The target was glucosamine 6-phosphate N-acetyltransferase: MHMKKSGDYYVTVVEDVTLGQIVATATLIIEHKFIHSCAKRGRVEDVVVSDECRGKQLGKLLLSTLTLLSKKLNCYKITLECLPQNVGFYKKFGYTVSEENYMCRRFLK

The starting binder was a nanobody, numbered sequentially along its chain: QVQLQESGGGLVQAGGSLRLSCAASRSISDFLSTNWYRQPPGMQRELVATIFRRGEILYADSVKGRFTISRDRARNTVYLQMNSLKPEDTGVYYCNALEKDDDGLGLLNYWGQGTQVTVSS

Modelled complex:
Amino acid sequence: MHMKKSGDYYVTVVEDVTLGQIVATATLIIEHKFIHSCAKRGRVEDVVVSDECRGKQLGKLLLSTLTLLSKKLNCYKITLECLPQNVGFYKKFGYTVSEENYMCRRFLK
Amino acid sequence: QVQLQESGGGLVQAGGSLRLSCAASRSISDFLSTNWYRQPPGMQRELVATIFRRGEILYADSVKGRFTISRDRARNTVYLQMNSLKPEDTGVYYCNALEKDDDGLGLLNYWGQGTQVTVSS
């Protein structure tokens, strides 16, 4: 497992050295809510696991690692957005559905 | 369906430079990352460099400081500038792209055919 810190971004990859390819990723983003970093929130993005390695262990490893990192960085919570069909997956790791909605406005390219 | 085509390989003397190109058949902005791998003769394929969607870059320790990954979104092309080449850098270099699948948790890999790099002493 490799992790790269770039400012408030922590990009993690899992490489299978026998297959010679990346088999899983996840990113943690630290969001500052107040001037002087008085409160922080972790946000998880880009969680993917290859079908050959799609098992609870790789996803669990990545999410547990990012959760621990969020706690070490004094985040008061960790959040994410996911497709409706993936809600059950994240509930296994202690996530609950928020009362708030994610709203998006896309600008044409 | 994504097609990746590598070019720029060849024979070069130690200490020389090569620039590899990887042209994608689709917008490289849609990928989670674009990667360069290499397979030395008789060895397993190994990751050389990665550029992530947001611009973060990783290098293998063996190439850090000598190789540079970059991209040109307008041309849908990712590059690997290889400087100070060593005989140990000899191998087939592959372009690889990662993308989320339709269910949002799966990982799709796309591979090019590879381009040979040979570094003579």

Every structure and effect described here came from a computer prediction, not from measurement.

## Mutant 1: G104T

G104T left the nanobody a weaker predicted binder than the starting template. Gly104, in the binder's CDR3 loop, had only grazed target Val47, Val48, Leu83 and Asn86. With threonine the binder could not be placed reliably, perhaps because the loop needed glycine's small size or flexibility.

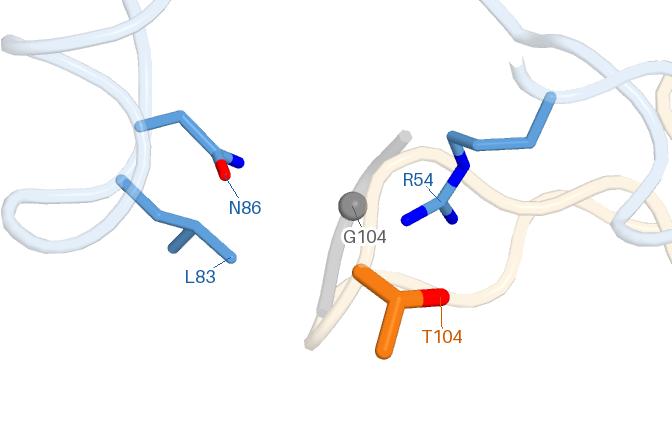
G104T laid onto the template's pose, with the old residue gray, the new orange, and target Arg54, Leu83 and Asn86 blue. Only one of the repeated predictions is pictured each time, with dashes for its possible hydrogen bonds; a bond that most other predictions lack is treated as absent in the text.

## Mutant 2: I57H/G106W

Next came I57H/G106W, which hurt predicted binding. His57 in CDR2 made a backbone hydrogen bond to target Lys4, and Trp106 in CDR3 lay against target Val49, Ser50, Asp51 and Arg54. Binder Asp103 lost its salt bridge to that arginine, which may have outweighed the gains.

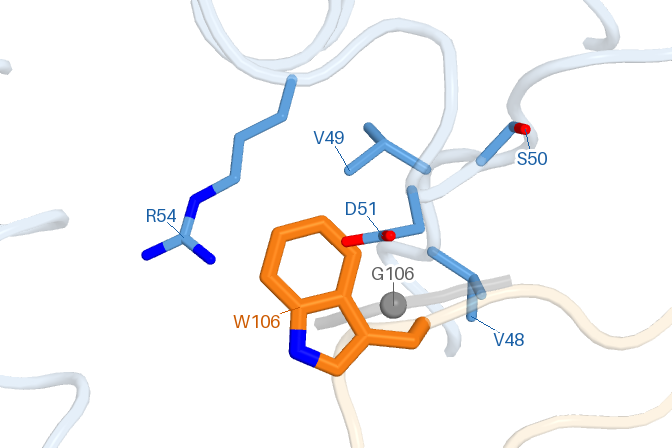
G106W beside target Val49, Ser50, Asp51 and Arg54.

## Mutant 3: L107W

Placed in the template, L107W seemed highly unfavorable to modelled binding. Leu107 in CDR3 had rested on target Val23, Val48 and Ser50, its backbone hydrogen-bonded to that of Val49. Tryptophan gave no dependable complex, suggesting that its rigid rings did not fit.

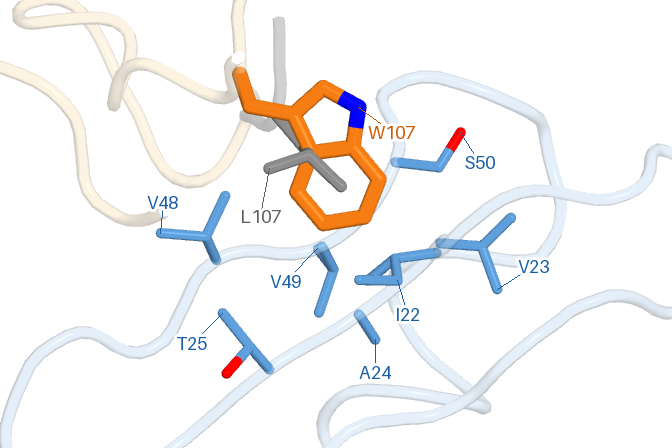
L107W among target Val23, Val48 and Ser50.

## Mutant 4: N35M/L107T

The N35M/L107T mutant was predicted to associate far less readily than the template, and its position was uncertain. Short, polar threonine probably covered the target's valines poorly, although replacing CDR1 Asn35, near target Ile22, could also have contributed.

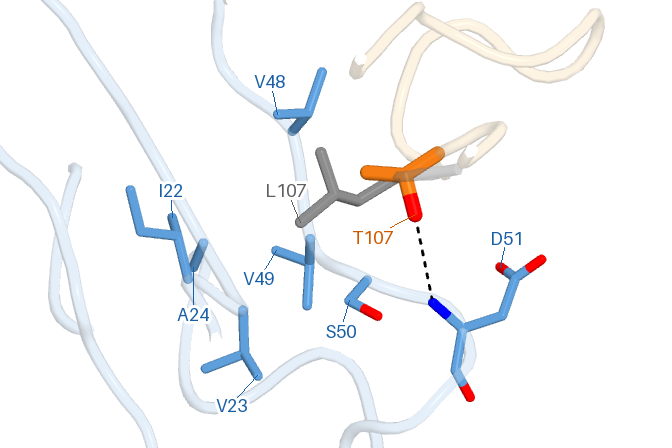
L107T near target Ile22, Val23, Val48 and Ser50.

## Mutant 5: I57L/D103T

Predicted binding after I57L/D103T was stronger, and this mutant became the template. In CDR3, Thr103 gave up the salt bridge to target Arg54, kept a backbone hydrogen bond to Asn86 and added one to Gln85. Leu57 gained a backbone hydrogen bond to target Lys4, which binder Leu58 stopped leaning on. Either substitution could have been responsible.

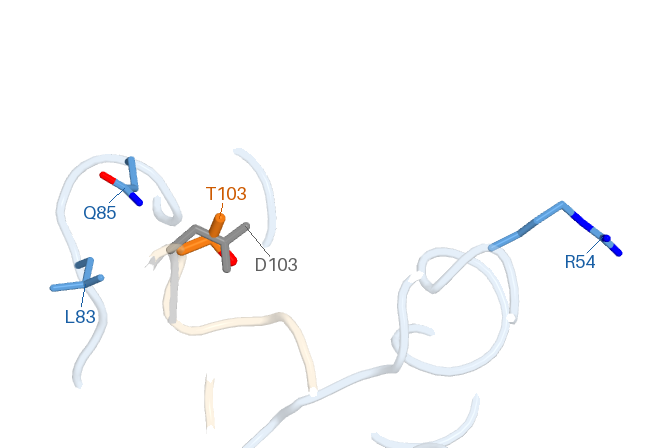
D103T with target Arg54, Leu83 and Gln85.

## Mutant 6: F52I/R53I

F52I/R53I made the nanobody a weaker binder in the prediction. In CDR2, Phe52 had spanned target Val11 and Val13, whereas isoleucine reached only Val11. Ile53 could not keep arginine's salt bridge to target Asp46, so both nonpolar contact and charge pairing were reduced.

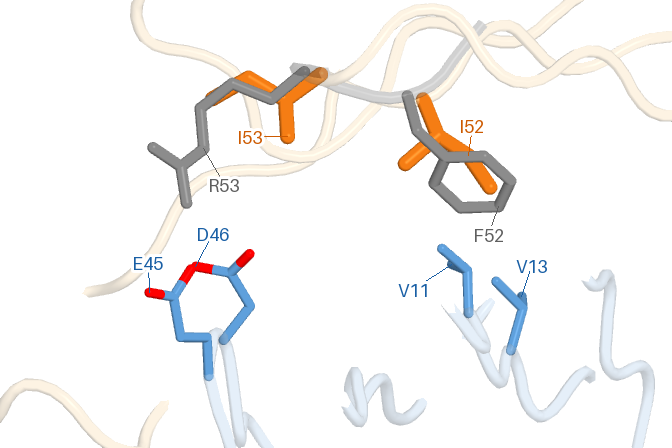
F52I/R53I facing target Val11, Val13, Glu45 and Asp46.

## Mutant 7: K100L/N109T

The CDR3 pair K100L/N109T badly hurt predicted binding. Lys100 had lain against target Val48 and formed a salt bridge with Asp46, while Asn109 only skimmed target Gln21 and Ile22. No reliable complex emerged, so the cause could not be assigned to either substitution.

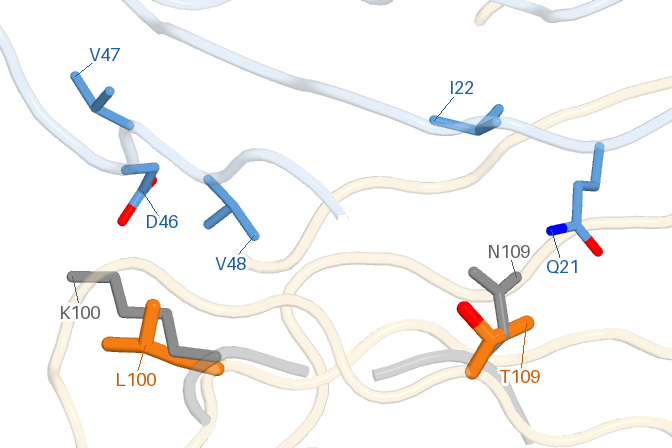
K100L/N109T with target Gln21, Ile22, Asp46 and Val48.

## Mutant 8: F52K/L107R

In the template, F52K/L107R appeared very unfavorable to computed binding, and left the binder's placement unresolved. Both substitutions put positive charges where nonpolar side chains had covered target valines, which would probably not repay the cost of stripping water from a charged group.

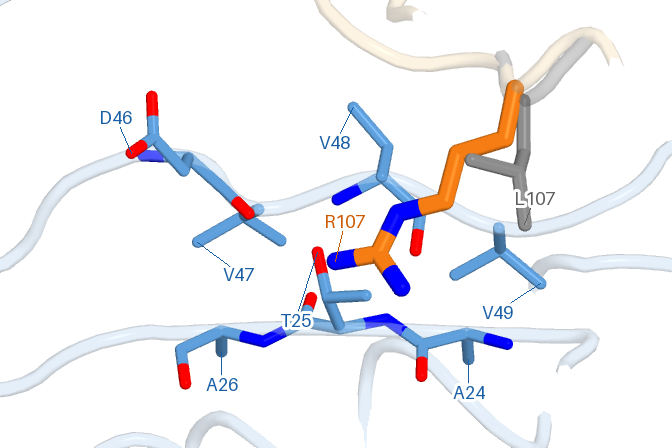
L107R laid onto the template's pose, near target Ala24, Asp46 and Val48.

## Mutant 9: R54N/T103Q

The R54N/T103Q mutant was expected to associate less readily than the template. The binder's own Arg54, in CDR2, had rested on target Tyr9 and paired with Glu45 and Asp46; short, neutral asparagine merely brushed Tyr9. Gln103 also lost the backbone hydrogen bond to target Gln85.

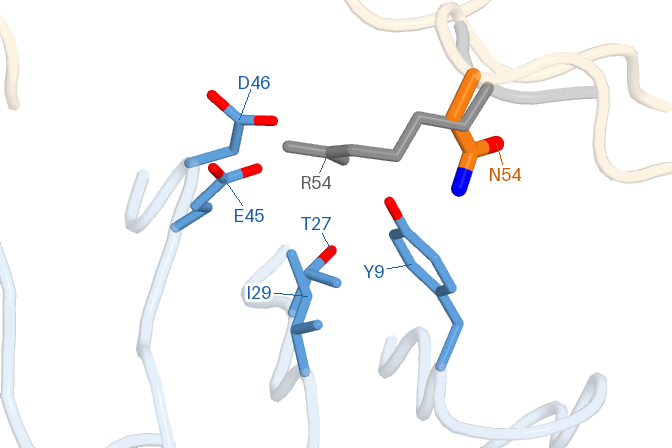
R54N opposite target Tyr9, Glu45 and Asp46.

## Mutant 10: L32I/L107M

Modelled binding after L32I/L107M was stronger, and both substitutions were carried forward. Ile32 in CDR1 kept leucine's contacts with target Asp46 and Val48. Met107 retained target Val23, Val48 and Ser50 and also reached Ile22 and Ala24, though it lost the backbone bond to Val49. Binder Lys100 lost its salt bridge, while Leu58 and Leu105 gained contact with target Val13 and Val47, respectively. Flexible methionine plausibly fitted this nonpolar patch better, but was not tested alone.

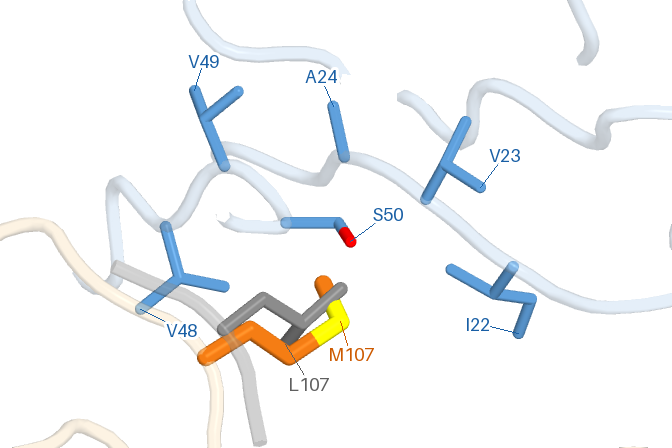
L107M among target Ile22, Val23, Ala24, Val48 and Ser50.

## Mutant 11: N35D/L58D

N35D/L58D left a weaker predicted binder. Binder residue 35 still hardly met target Ile22. In CDR2, Asp58 traded leucine's contact with target Val13 for a hydrogen bond to His2, possibly a poor exchange for nonpolar packing.

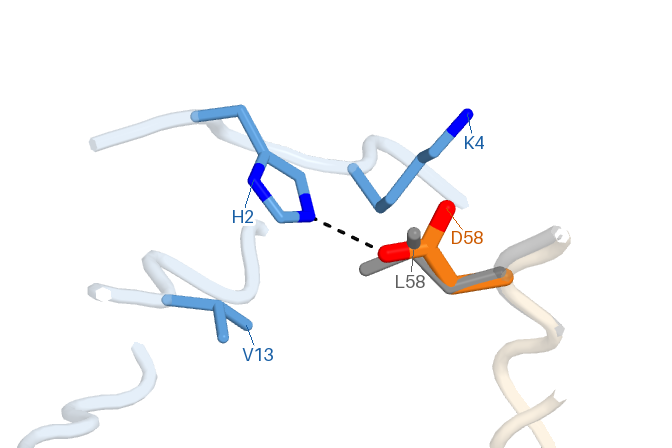
L58D with target His2, Lys4 and Val13.

## Mutant 12: I32V/K100S

The pair I32V/K100S scarcely changed predicted binding and was not kept. Both shorter side chains drew back from target Val48, although Val32 still touched target Asp46. Binder Met107 gained contact with target Val49, which may have compensated.

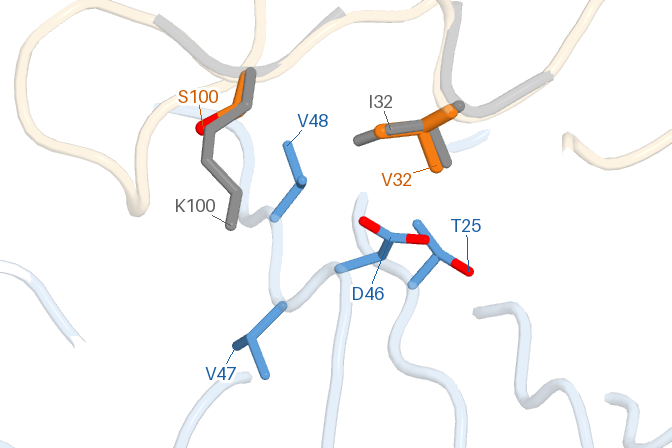
I32V/K100S beside target Asp46 and Val48.

## Mutant 13: E56V

E56V seemed favorable to modelled binding and joined the template. Glu56 in CDR2 had lain against target Ser6, Tyr9 and Val11; valine kept these and added Lys4. A compact nonpolar group apparently suited this strand surface, even though binder Arg54 lost its bridge to target Asp46, and binder Arg54 and Lys64 approached the like charges of target Arg43 and Lys4.

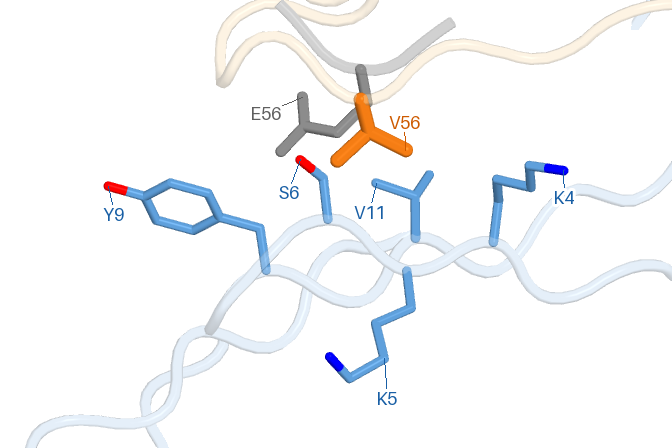
E56V against target Lys4, Ser6, Tyr9 and Val11.

## Mutant 14: R54Y/L98A

The R54Y/L98A mutant was predicted to associate about as readily as the template, which stayed in place. Tyr54 lay on target Tyr9, Ile29 and Glu45, replacing the salt bridge to Glu45 with a hydrogen bond. Ala98 in CDR3 no longer reached target Ile22.

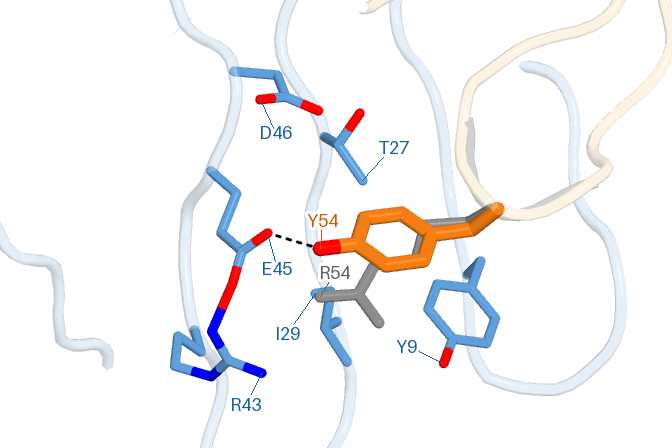
R54Y with target Tyr9, Ile29, Arg43 and Glu45.

## Mutant 15: R54Y

Computed binding after R54Y alone was about the same, so the template kept arginine. Tyrosine made similar contacts, now including target Thr27. Added packing and relief from target Arg43's positive charge may have balanced the lost salt bridge. Comparison with the previous mutant suggested that binder Leu98 contributed little.

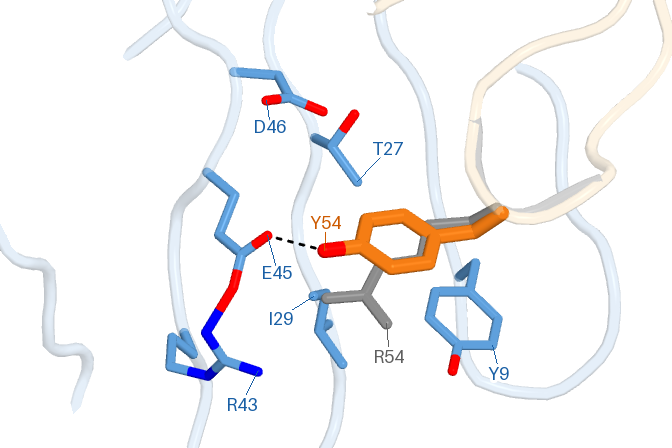
R54Y near target Tyr9, Thr27, Ile29 and Glu45.

## Mutant 16: R53N/L57Y

R53N/L57Y left the nanobody a weaker binder as modelled. Asn53 lost the salt bridge to target Asp46 and found no lasting replacement, while Tyr57, like leucine in this template, only grazed target Lys4. The missing charge pair was the likelier cause.

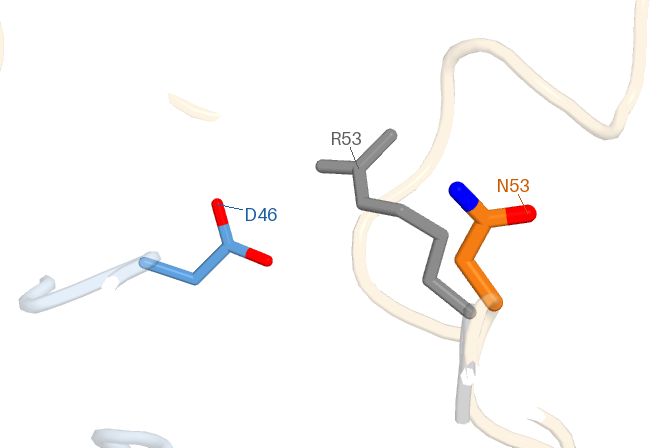
R53N opposite target Asp46.

## Mutant 17: F52V/R53K

Then came F52V/R53K, which hurt predicted binding. Lys53 preserved the salt bridge to target Asp46, but Val52 touched target Val11 without reaching Val13. This echoed F52I and pointed to the missing aromatic ring, although contacts also shifted elsewhere.

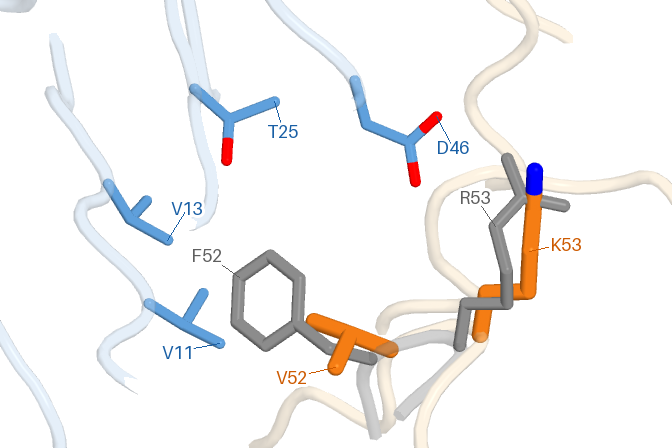
F52V/R53K facing target Val11, Val13 and Asp46.

## Mutant 18: V56L

Placed in the template, V56L seemed unfavorable to computed binding. Leucine kept all of valine's partners and added target Lys5, while binder Leu105 lost touch with target Val47. The contacts did not clearly explain the result.

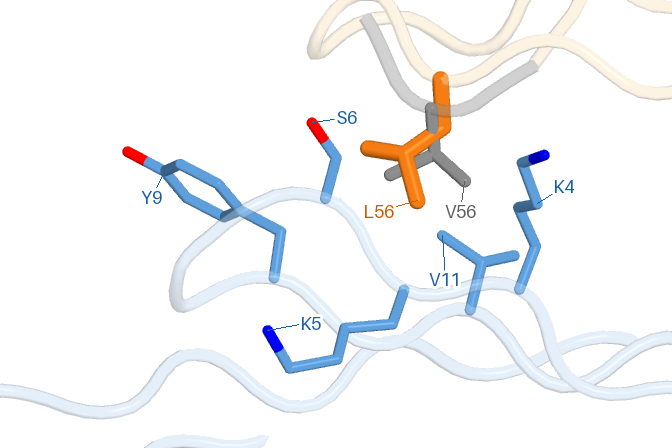
V56L against target Lys4, Lys5, Ser6, Tyr9 and Val11.

## Mutant 19: I32T/K100S

The I32T/K100S mutant was expected to associate about as readily as the template and was not adopted. Thr32 stayed against target Asp46, and both new residues gave up packing on target Val48, again suggesting that these contacts were dispensable.

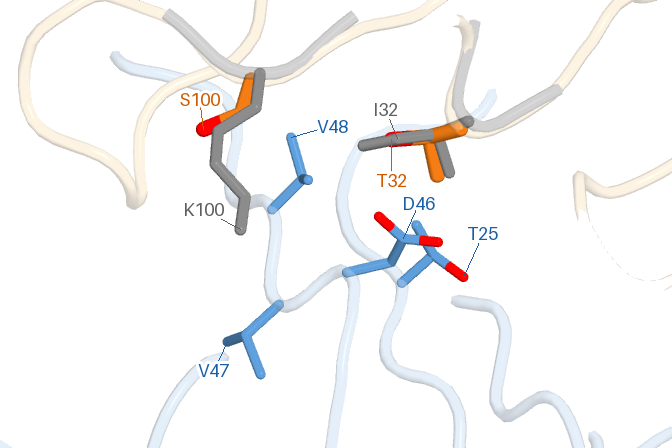
I32T/K100S beside target Asp46 and Val48.

## The final design and the target's preferences

The best design was mutant 13, carrying L32I/E56V/I57L/D103T/L107M: QVQLQESGGGLVQAGGSLRLSCAASRSISDFISTNWYRQPPGMQRELVATIFRRGVLLYADSVKGRFTISRDRARNTVYLQMNSLKPEDTGVYYCNALEKDDTGLGMLNYWGQGTQVTVSS

It was predicted to bind far better than the starting nanobody, with moderate confidence in the modelled interface.

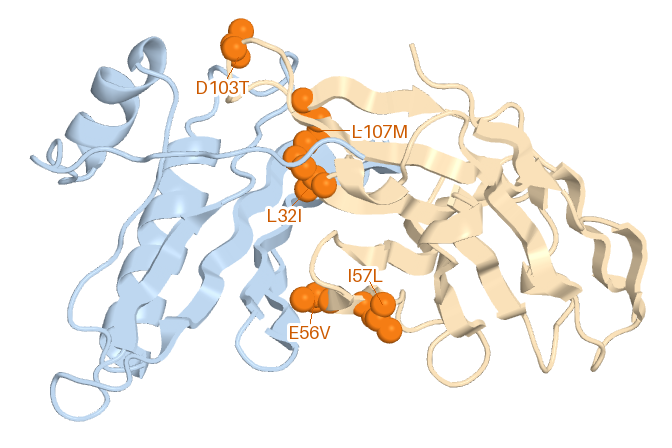
The whole final complex, with the target pale blue, the binder pale orange and the side chains that differ from the start as orange spheres.

The predictions favored well-fitted nonpolar side chains on two target surfaces. Around target Val23 and Val48, binder position 107 suited methionine or leucine, with Leu105 pairing its backbone with target Val49. Around target Tyr9, Val11 and Val13, they favored binder Phe52, Val56 and Leu58, with E56V the only gain traced to a single substitution. Framework Tyr37, Arg45 and Leu47 also met the target but were never varied.

Among polar contacts, the predictions favored a positive residue at binder position 53 facing target Asp46, arginine or tyrosine at 54 reaching target Glu45, and Thr103 beside target Gln85 and Asn86. Binder positions 32, 98 and 100 tolerated smaller residues in the later templates.

The choices to avoid, often inferred from paired substitutions, were bulky aromatic, short polar or charged residues at binder position 107, threonine at 104, loss of the ring at 52, leucine or glutamate at 56, aspartate at 58, and the pairs I57H/G106W and K100L/N109T.